The target is an HTH arsR-type domain-containing protein: MEDLRPHARDVPAAPECDPHDHSARPRTPVPERAFSGAVRLFRALGDEQRLRTLELLERGEACVSEIAATFDEPLSTVSHRLRLLEGVGLVARRRDGRHVYYALADDHVRHLVRDALDHALE

The starting binder is a nanobody, numbered sequentially along its chain: EVQLVESGGGLVQAGGSLRLSCVASGIILDLFFNAWYRQPPGNERDWVATITDTGTDYADSVKGRFTVSRDNAKNTLYLQMNSLEPEDTATYYCWDFGNDIWGQGTLVTVSS

Predicted starting complex, target first:
């Protein structure tokens, strides 16, 4: 497939920004709730302790006590943080008998957290 | 200034009902993610209920008896508490995700 043609004088101009006119072009619109939901996720990620908690959970699930011990924080502080993260859809909990474990909600969250941290190091 | 103000607490006999209100001032509640917590005397603050734009969730100890709701036009979060028990005695706090702030609390005392 060879479609590299230089712009020659006899070639009609490539369509300028006329085109497919955004209103005429078929595409799936992004629903408004996706924008508001995404803003809430980014607001949640904009906190150091919350981001550190998500990074910890990237490595595997944990209960409140394990997270509190890792960060040397009160159980109530960590429990509240985890409920916040769950409420915006960044973590999910799983029961195993009497224990409750938290993990990242899905692979999209894991990639989002990893990409943000990797980008900050560039 | 930005604050949350709880009201509606008081003394009630076991089996009774109360409705707590939490009114935001200086902000508009996001109203997509709010919660109620309570602090029993001498204990840590415990989670009671959460309301988001997709649903509600409750602590097991209050499920079926308490209902969280909100009224966007009044910038107000509510907690309806029915079939109250002495173990529900606590200071009740509301919390707002958008501003990450707590109210000052309203005391509920449930007598036997």

Every structure and effect described here comes from computational prediction, not measurement.

Where does a candidate with tyrosine in place of the binder's Phe33 land relative to the starting sequence? Below it in predicted binding. This CDR1 ring rests against the target's helical Leu84, Gly87 and Val88, a nonpolar patch that probably has little to offer an added hydroxyl.

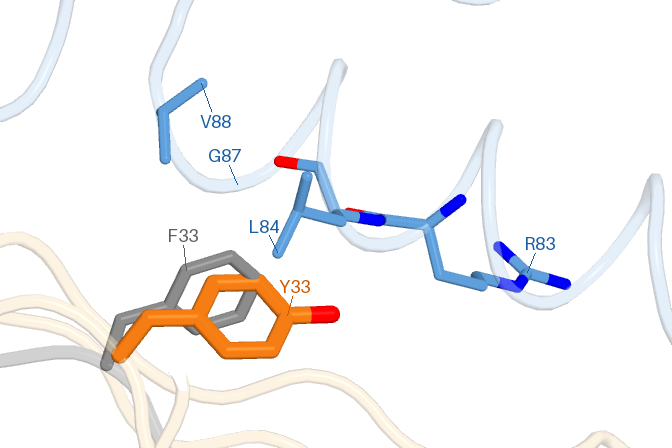
Tyrosine (orange) in place of Phe33 (gray), with target Arg83, Leu84, Gly87 and Val88 in blue. The close-ups each come from a single predicted structure, whose polar contacts are dashed; the text goes by what most predictions agree on, which may be fewer bonds.

Is the binder worse with methionine in place of Asp30? Yes, it is predicted to bind worse. Asp30, in CDR1, only grazes the target's Arg40, but its negative charge may help even at a distance.

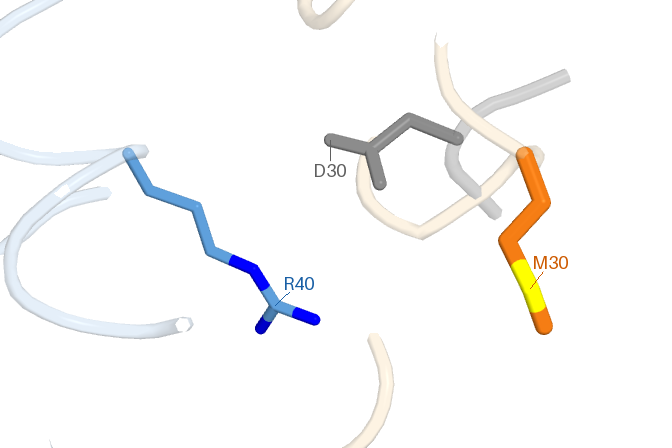
Methionine in place of Asp30, beside target Arg40.

Would leucine in place of Phe33, glutamine in place of Asp53 and isoleucine in place of Asp57 be worth keeping? No, predicted binding declines. The two CDR2 aspartates form salt bridges with the target's Arg40 and Arg93, respectively. Neutral replacements cannot do that, though losing the ring may also matter.

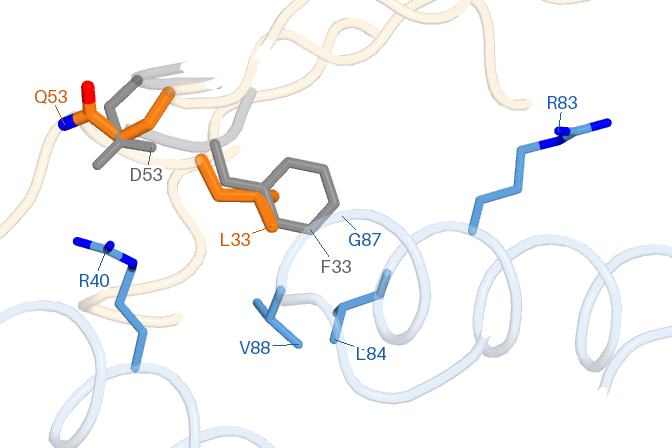
Leucine at 33 and glutamine at 53, near target Arg40, Leu84 and Val88.

Aspartate in place of Phe32 with leucine in place of Trp95: keep or toss? Toss, as modelled binding worsens. CDR1's Phe32 lies against the target's Arg40, while CDR3's Trp95 touches target Leu84 and hydrogen-bonds to His80. The candidate cannot be placed reliably, and either missing ring could be responsible.

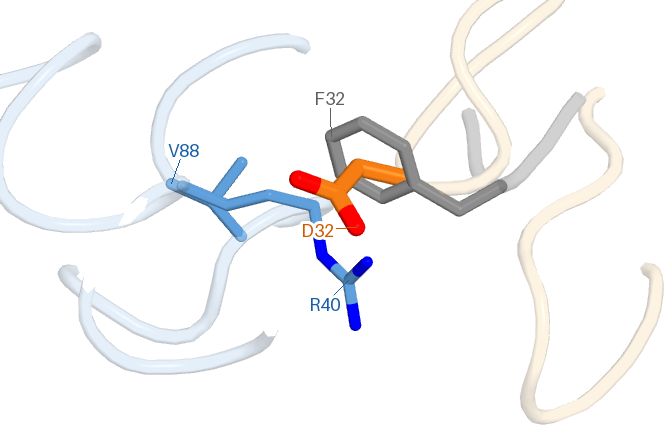
Aspartate in place of Phe32, overlaid on the parent's pose near target Arg40 and Val88.

Is arginine in place of Asp53 worth synthesizing for tighter binding? No, it is expected to bind worse. The substitution likely turns an attraction to the target's Arg40 into repulsion between positive charges.

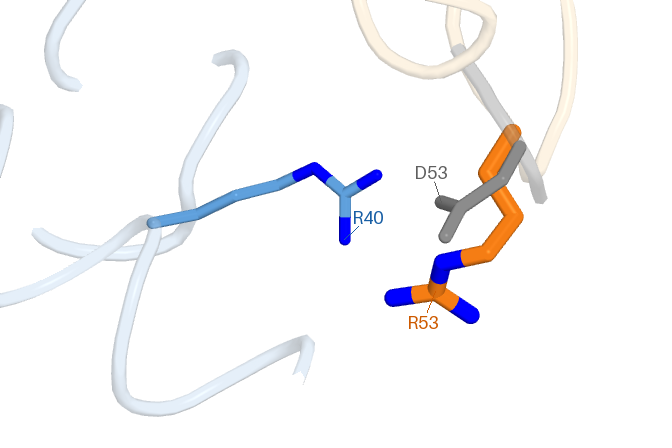
Arginine in place of Asp53, beside target Arg40.

Do isoleucine in place of Phe33 and asparagine in place of Asp57 reduce binding? Yes, in the prediction. Branched isoleucine may fit the target's Leu84 patch less well than a flat ring, and asparagine lacks the charge that pairs with target Arg93.

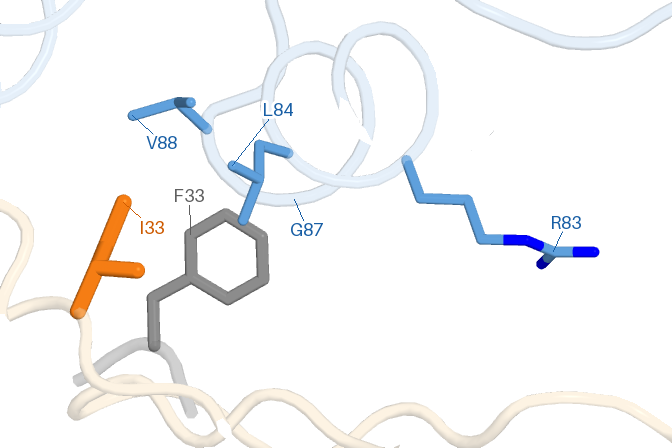
Isoleucine in place of Phe33, near target Leu84, Gly87 and Val88.

Where do tyrosine in place of Phe32 and alanine in place of Gly98 leave the binder? Ahead in predicted binding, so this candidate becomes the parent sequence. Tyr32 preserves the packing against target Arg40. In CDR3, Ala98 brushes target Arg43, whereas glycine had no steady contact, and the binder's Leu29 now settles against that arginine too. The added contact may explain the gain, but neither substitution can claim it alone.

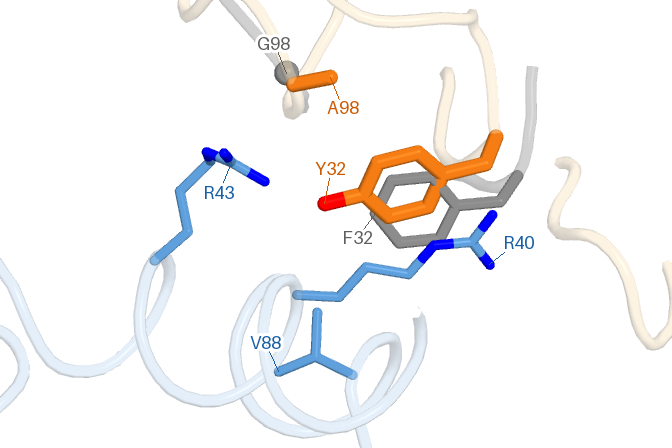
Tyrosine at 32 and alanine at 98, near target Arg40, Arg43 and Val88.

Is the binder worse with valine in place of Leu29, arginine in place of Phe33 and leucine in place of Phe97? Yes, predicted binding is far worse. In the parent, Leu29 meets target Arg43, and CDR3's Phe97 spans target Arg43, Ala44, Leu84 and Val88. Both shrink while position 33 brings a charge to a nonpolar patch, but no dependable structure emerges to show which matters.

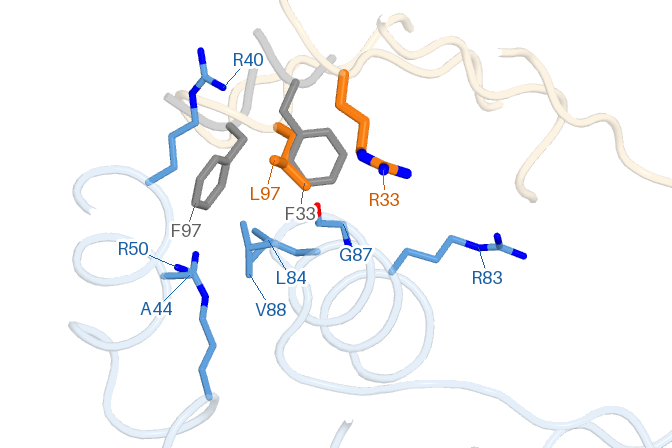
Leucine at 97 and arginine at 33, near target Ala44, Arg83, Leu84 and Val88.

Would tryptophan in place of Leu29 and methionine in place of Phe33 be worth adopting? Yes, computed binding improves, and both join the parent sequence. In CDR1, the broader Trp29 covers target Val39 as well as Arg43. Flexible Met33 holds on to target Leu84 and Gly87 but gives up Val88.

Their neighbours adjust as well. The binder's Tyr32 picks up target Val88 and a hydrogen bond to the Gly87 backbone, and Asp30 forms a salt bridge with target Arg40, although Phe97 leaves target Arg43. The benefit may come from a better fit of the whole loop.

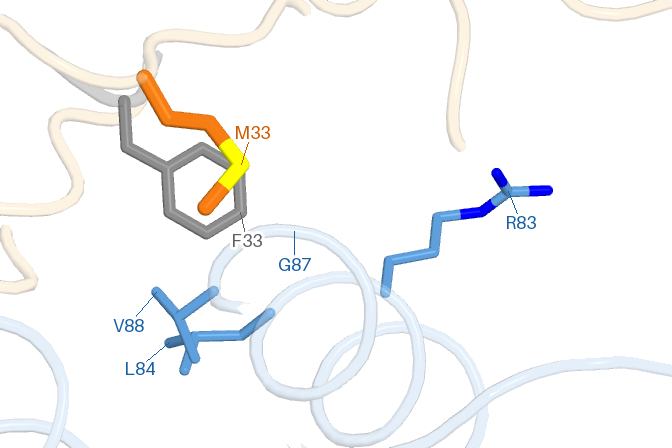
Methionine in place of Phe33, near target Arg83, Leu84, Gly87 and Val88.

Leucine in place of Trp29 with lysine in place of Thr54: keep or toss? Toss, since predicted binding weakens. Leucine loses tryptophan's hold on target Val39 and Arg43. Position 54, in CDR2, makes no stable contact either way, so the lost packing is the more visible explanation, though lysine's charge could also hurt.

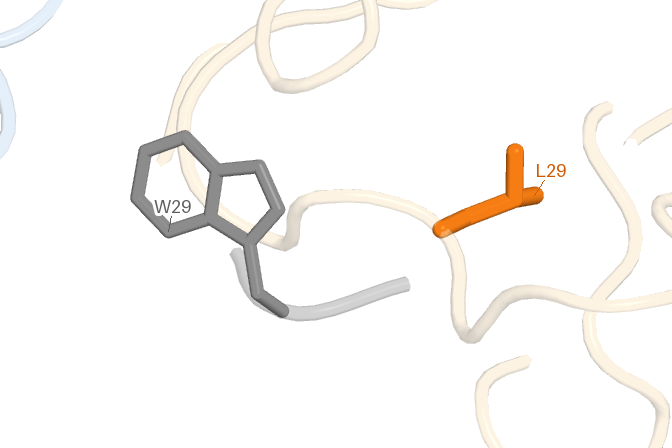
Leucine in place of Trp29, with the parent overlaid on the new pose and no target residue close enough to draw.

Is a candidate with aspartate in place of Tyr32, threonine in place of Trp95 and asparagine in place of Ala98 worth making? No, it is expected to bind far worse. Tyr32 contacts target Arg40, Gly87 and Val88, and Trp95 covers target His80 and Leu84. Small polar side chains probably cannot fill those spaces, while Ala98 has only a glancing contact to lose.

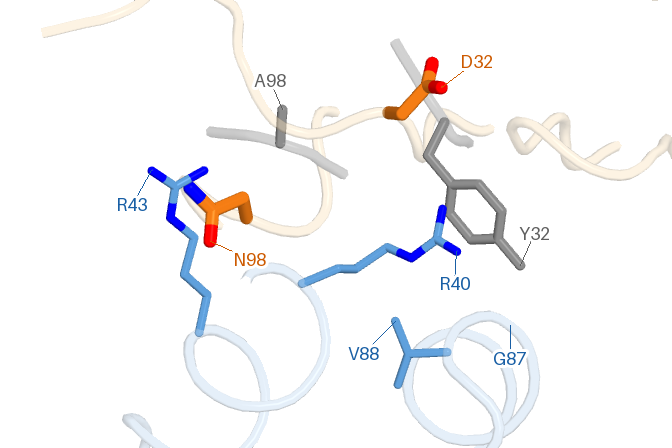
Aspartate at 32 and asparagine at 98, near target Arg40, Arg43, Gly87 and Val88.

Do phenylalanine in place of Tyr32, aspartate in place of Thr54 and tyrosine in place of Ala98 reduce binding? No, they increase it in the model, and all three carry forward. Tyr98 lies against the target's Arg43 and hydrogen-bonds to it, including through a backbone interaction, where alanine hardly reached. Phe32 gives up the hydrogen bond to target Gly87 but packs against it, Arg40 and Val88. Asp54 has no steady partner. Tyr98 looks like the main contributor, though it is not tested alone.

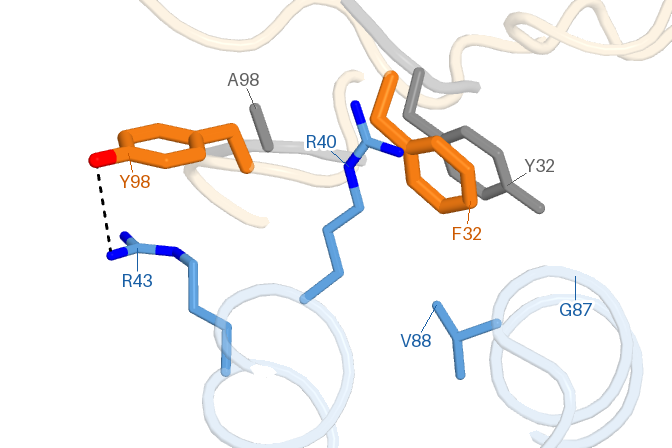
Phenylalanine at 32 and tyrosine at 98, near target Arg40, Arg43, Gly87 and Val88.

Where does aspartate in place of Phe32 land against this new parent sequence? Far below it in predicted binding. An acid might seem a natural partner for the target's Arg40, but the ring also covers Gly87 and Val88. This lone substitution suggests that the site needs nonpolar bulk more than an opposite charge.

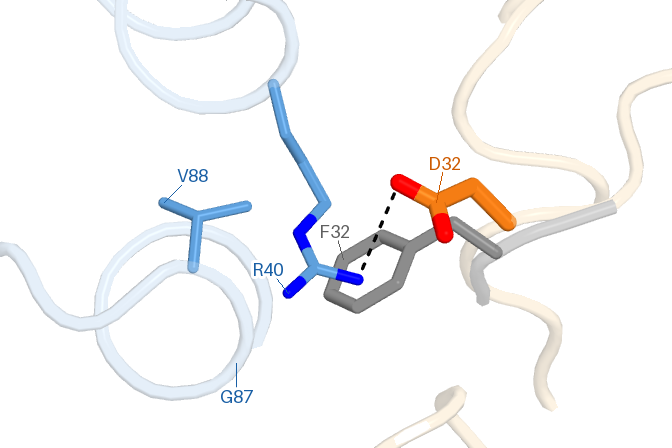
Aspartate in place of Phe32, near target Arg40, Gly87 and Val88.

Is the binder worse with serine in place of Phe32, leucine in place of Tyr98 and tyrosine in place of Asp100? Yes, far worse by prediction, with no convincing bound arrangement. The candidate removes the rings facing target Arg40 and Arg43, along with the CDR3 acid that forms a salt bridge with target Arg50. Any of these losses could contribute.

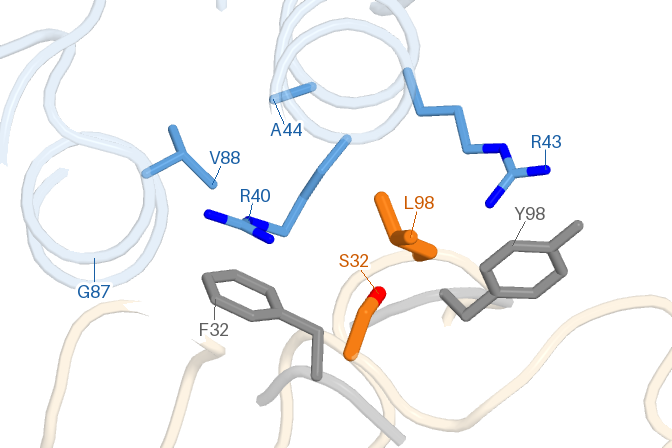
Serine at 32 and leucine at 98, near target Arg40, Arg43 and Val88.

Would arginine in place of Tyr98 and threonine in place of Asp100 be worth keeping? No, modelled binding falls sharply. A positive charge replaces the ring beside target Arg43, and target Arg50 loses its acidic partner. CDR3 probably becomes too positive for this surface.

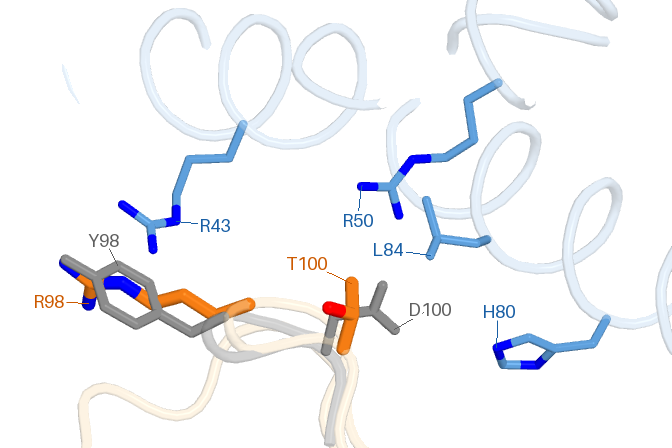
Arginine at 98 and threonine at 100, overlaid on the parent's pose near target Arg43 and Arg50.

Tyrosine in place of Phe32 with phenylalanine in place of Trp95: keep or toss? Toss, because computed binding worsens. Tyr32 regains its hydrogen bond to the target's Gly87 backbone, but the smaller Phe95 touches target His80 without reaching Leu84. The binder's Phe97 trades target Arg40 and Ala44 for His80, and framework Glu44 loses a hydrogen bond to the backbone of target Ser76. A restored salt bridge from Asp57 to target Arg93 apparently does not compensate.

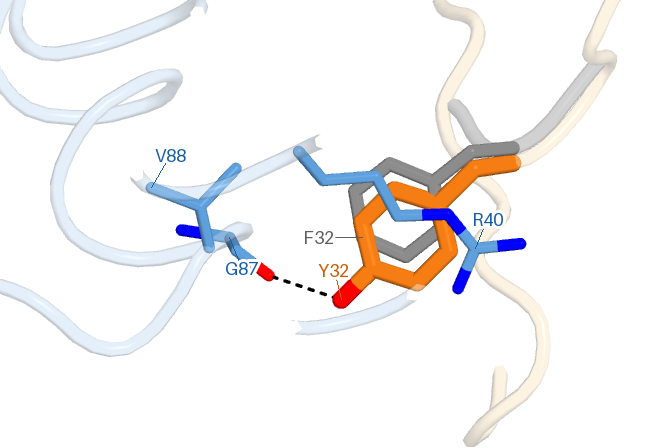
Tyrosine in place of Phe32, near target Arg40, Gly87 and Val88.

Are tyrosine in place of Trp95 and phenylalanine in place of Tyr98 worth synthesizing together? No, the candidate is expected to bind far worse. Tyr95 hydrogen-bonds to target His80 but loses Leu84. Phe98 spreads across target Arg40, Arg43, Ala44, Leu84 and Val88, yet drops the hydrogen bonds to Arg43. The whole binder shifts, and its Glu44 leaves target Ser76. New contacts do not seem to make up for those displaced.

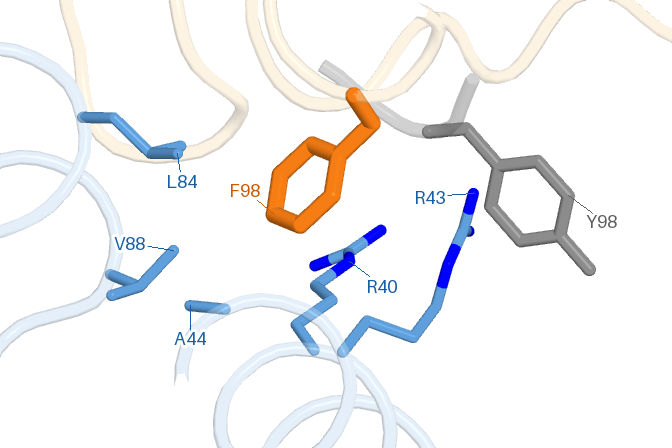
Phenylalanine in place of Tyr98, near target Arg40, Arg43, Ala44, Leu84 and Val88.

Does alanine in place of Phe97 reduce binding? No, predicted binding increases, and the substitution stays. Phe97 contacts target Arg40, Ala44, Leu84 and Val88, whereas alanine only skims Leu84, and the binder's Asp53 also loses its salt bridge to Arg40. In exchange, Tyr98 gains target Val39 and Arg40, and Met33 gains target Arg83. Removing the ring may give the other side chains room to settle.

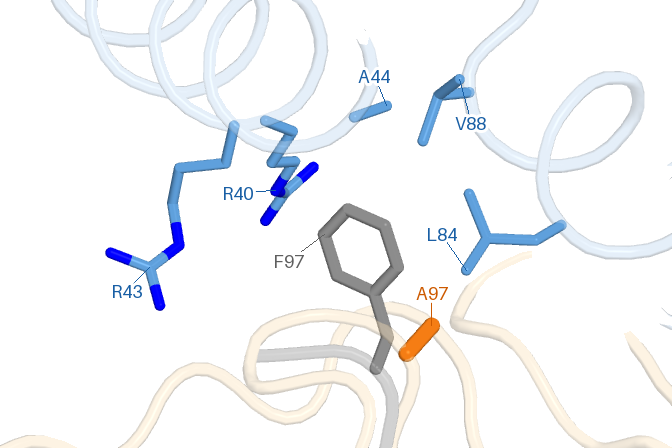
Alanine in place of Phe97, near target Arg40, Ala44, Leu84 and Val88.

That candidate is the best overall, with a confidently modelled interface and far better predicted binding than the start: EVQLVESGGGLVQAGGSLRLSCVASGIIWDLFMNAWYRQPPGNERDWVATITDDGTDYADSVKGRFTVSRDNAKNTLYLQMNSLEPEDTATYYCWDAYNDIWGQGTLVTVSS

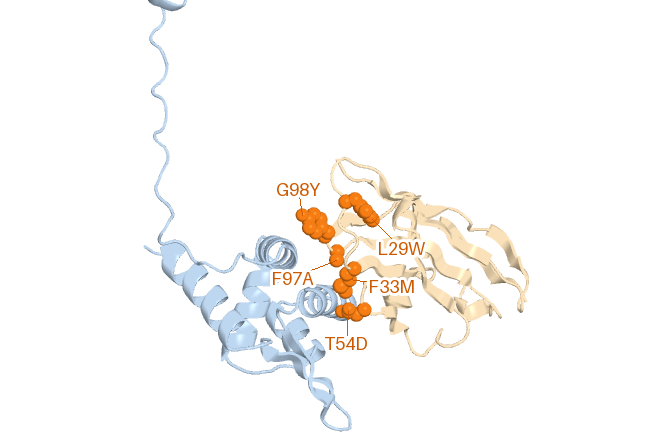
The final complex, with the target pale blue, the binder pale orange and side chains changed from the start as orange spheres.

So what does this target want? The predictions favor aromatic rings against its helical arginines, with acids nearby. The binder's Phe32 covers target Arg40 and Val88, and Tyr98 covers target Val39, Arg40 and Arg43. Around them, Asp30 pairs with target Arg40, Asp100 pairs with target Arg50, and Asn99 hydrogen-bonds to target Arg43. A small alanine suits position 97 once Tyr98 is present.

Across the rest of the site, the favored design surrounds target His80 with Trp95 and the framework's Tyr37 and Trp102. Met33 and framework Trp47 lie against target Arg83, and Glu44 hydrogen-bonds to target Ser76.

The predictions argue against aspartate at 32, tyrosine at 33, losing the acid at 30, and adding positive charge near the target's arginines. They also favor leaving Trp95, Tyr98 and Asp100 in place, although those residues are only ever replaced alongside other substitutions.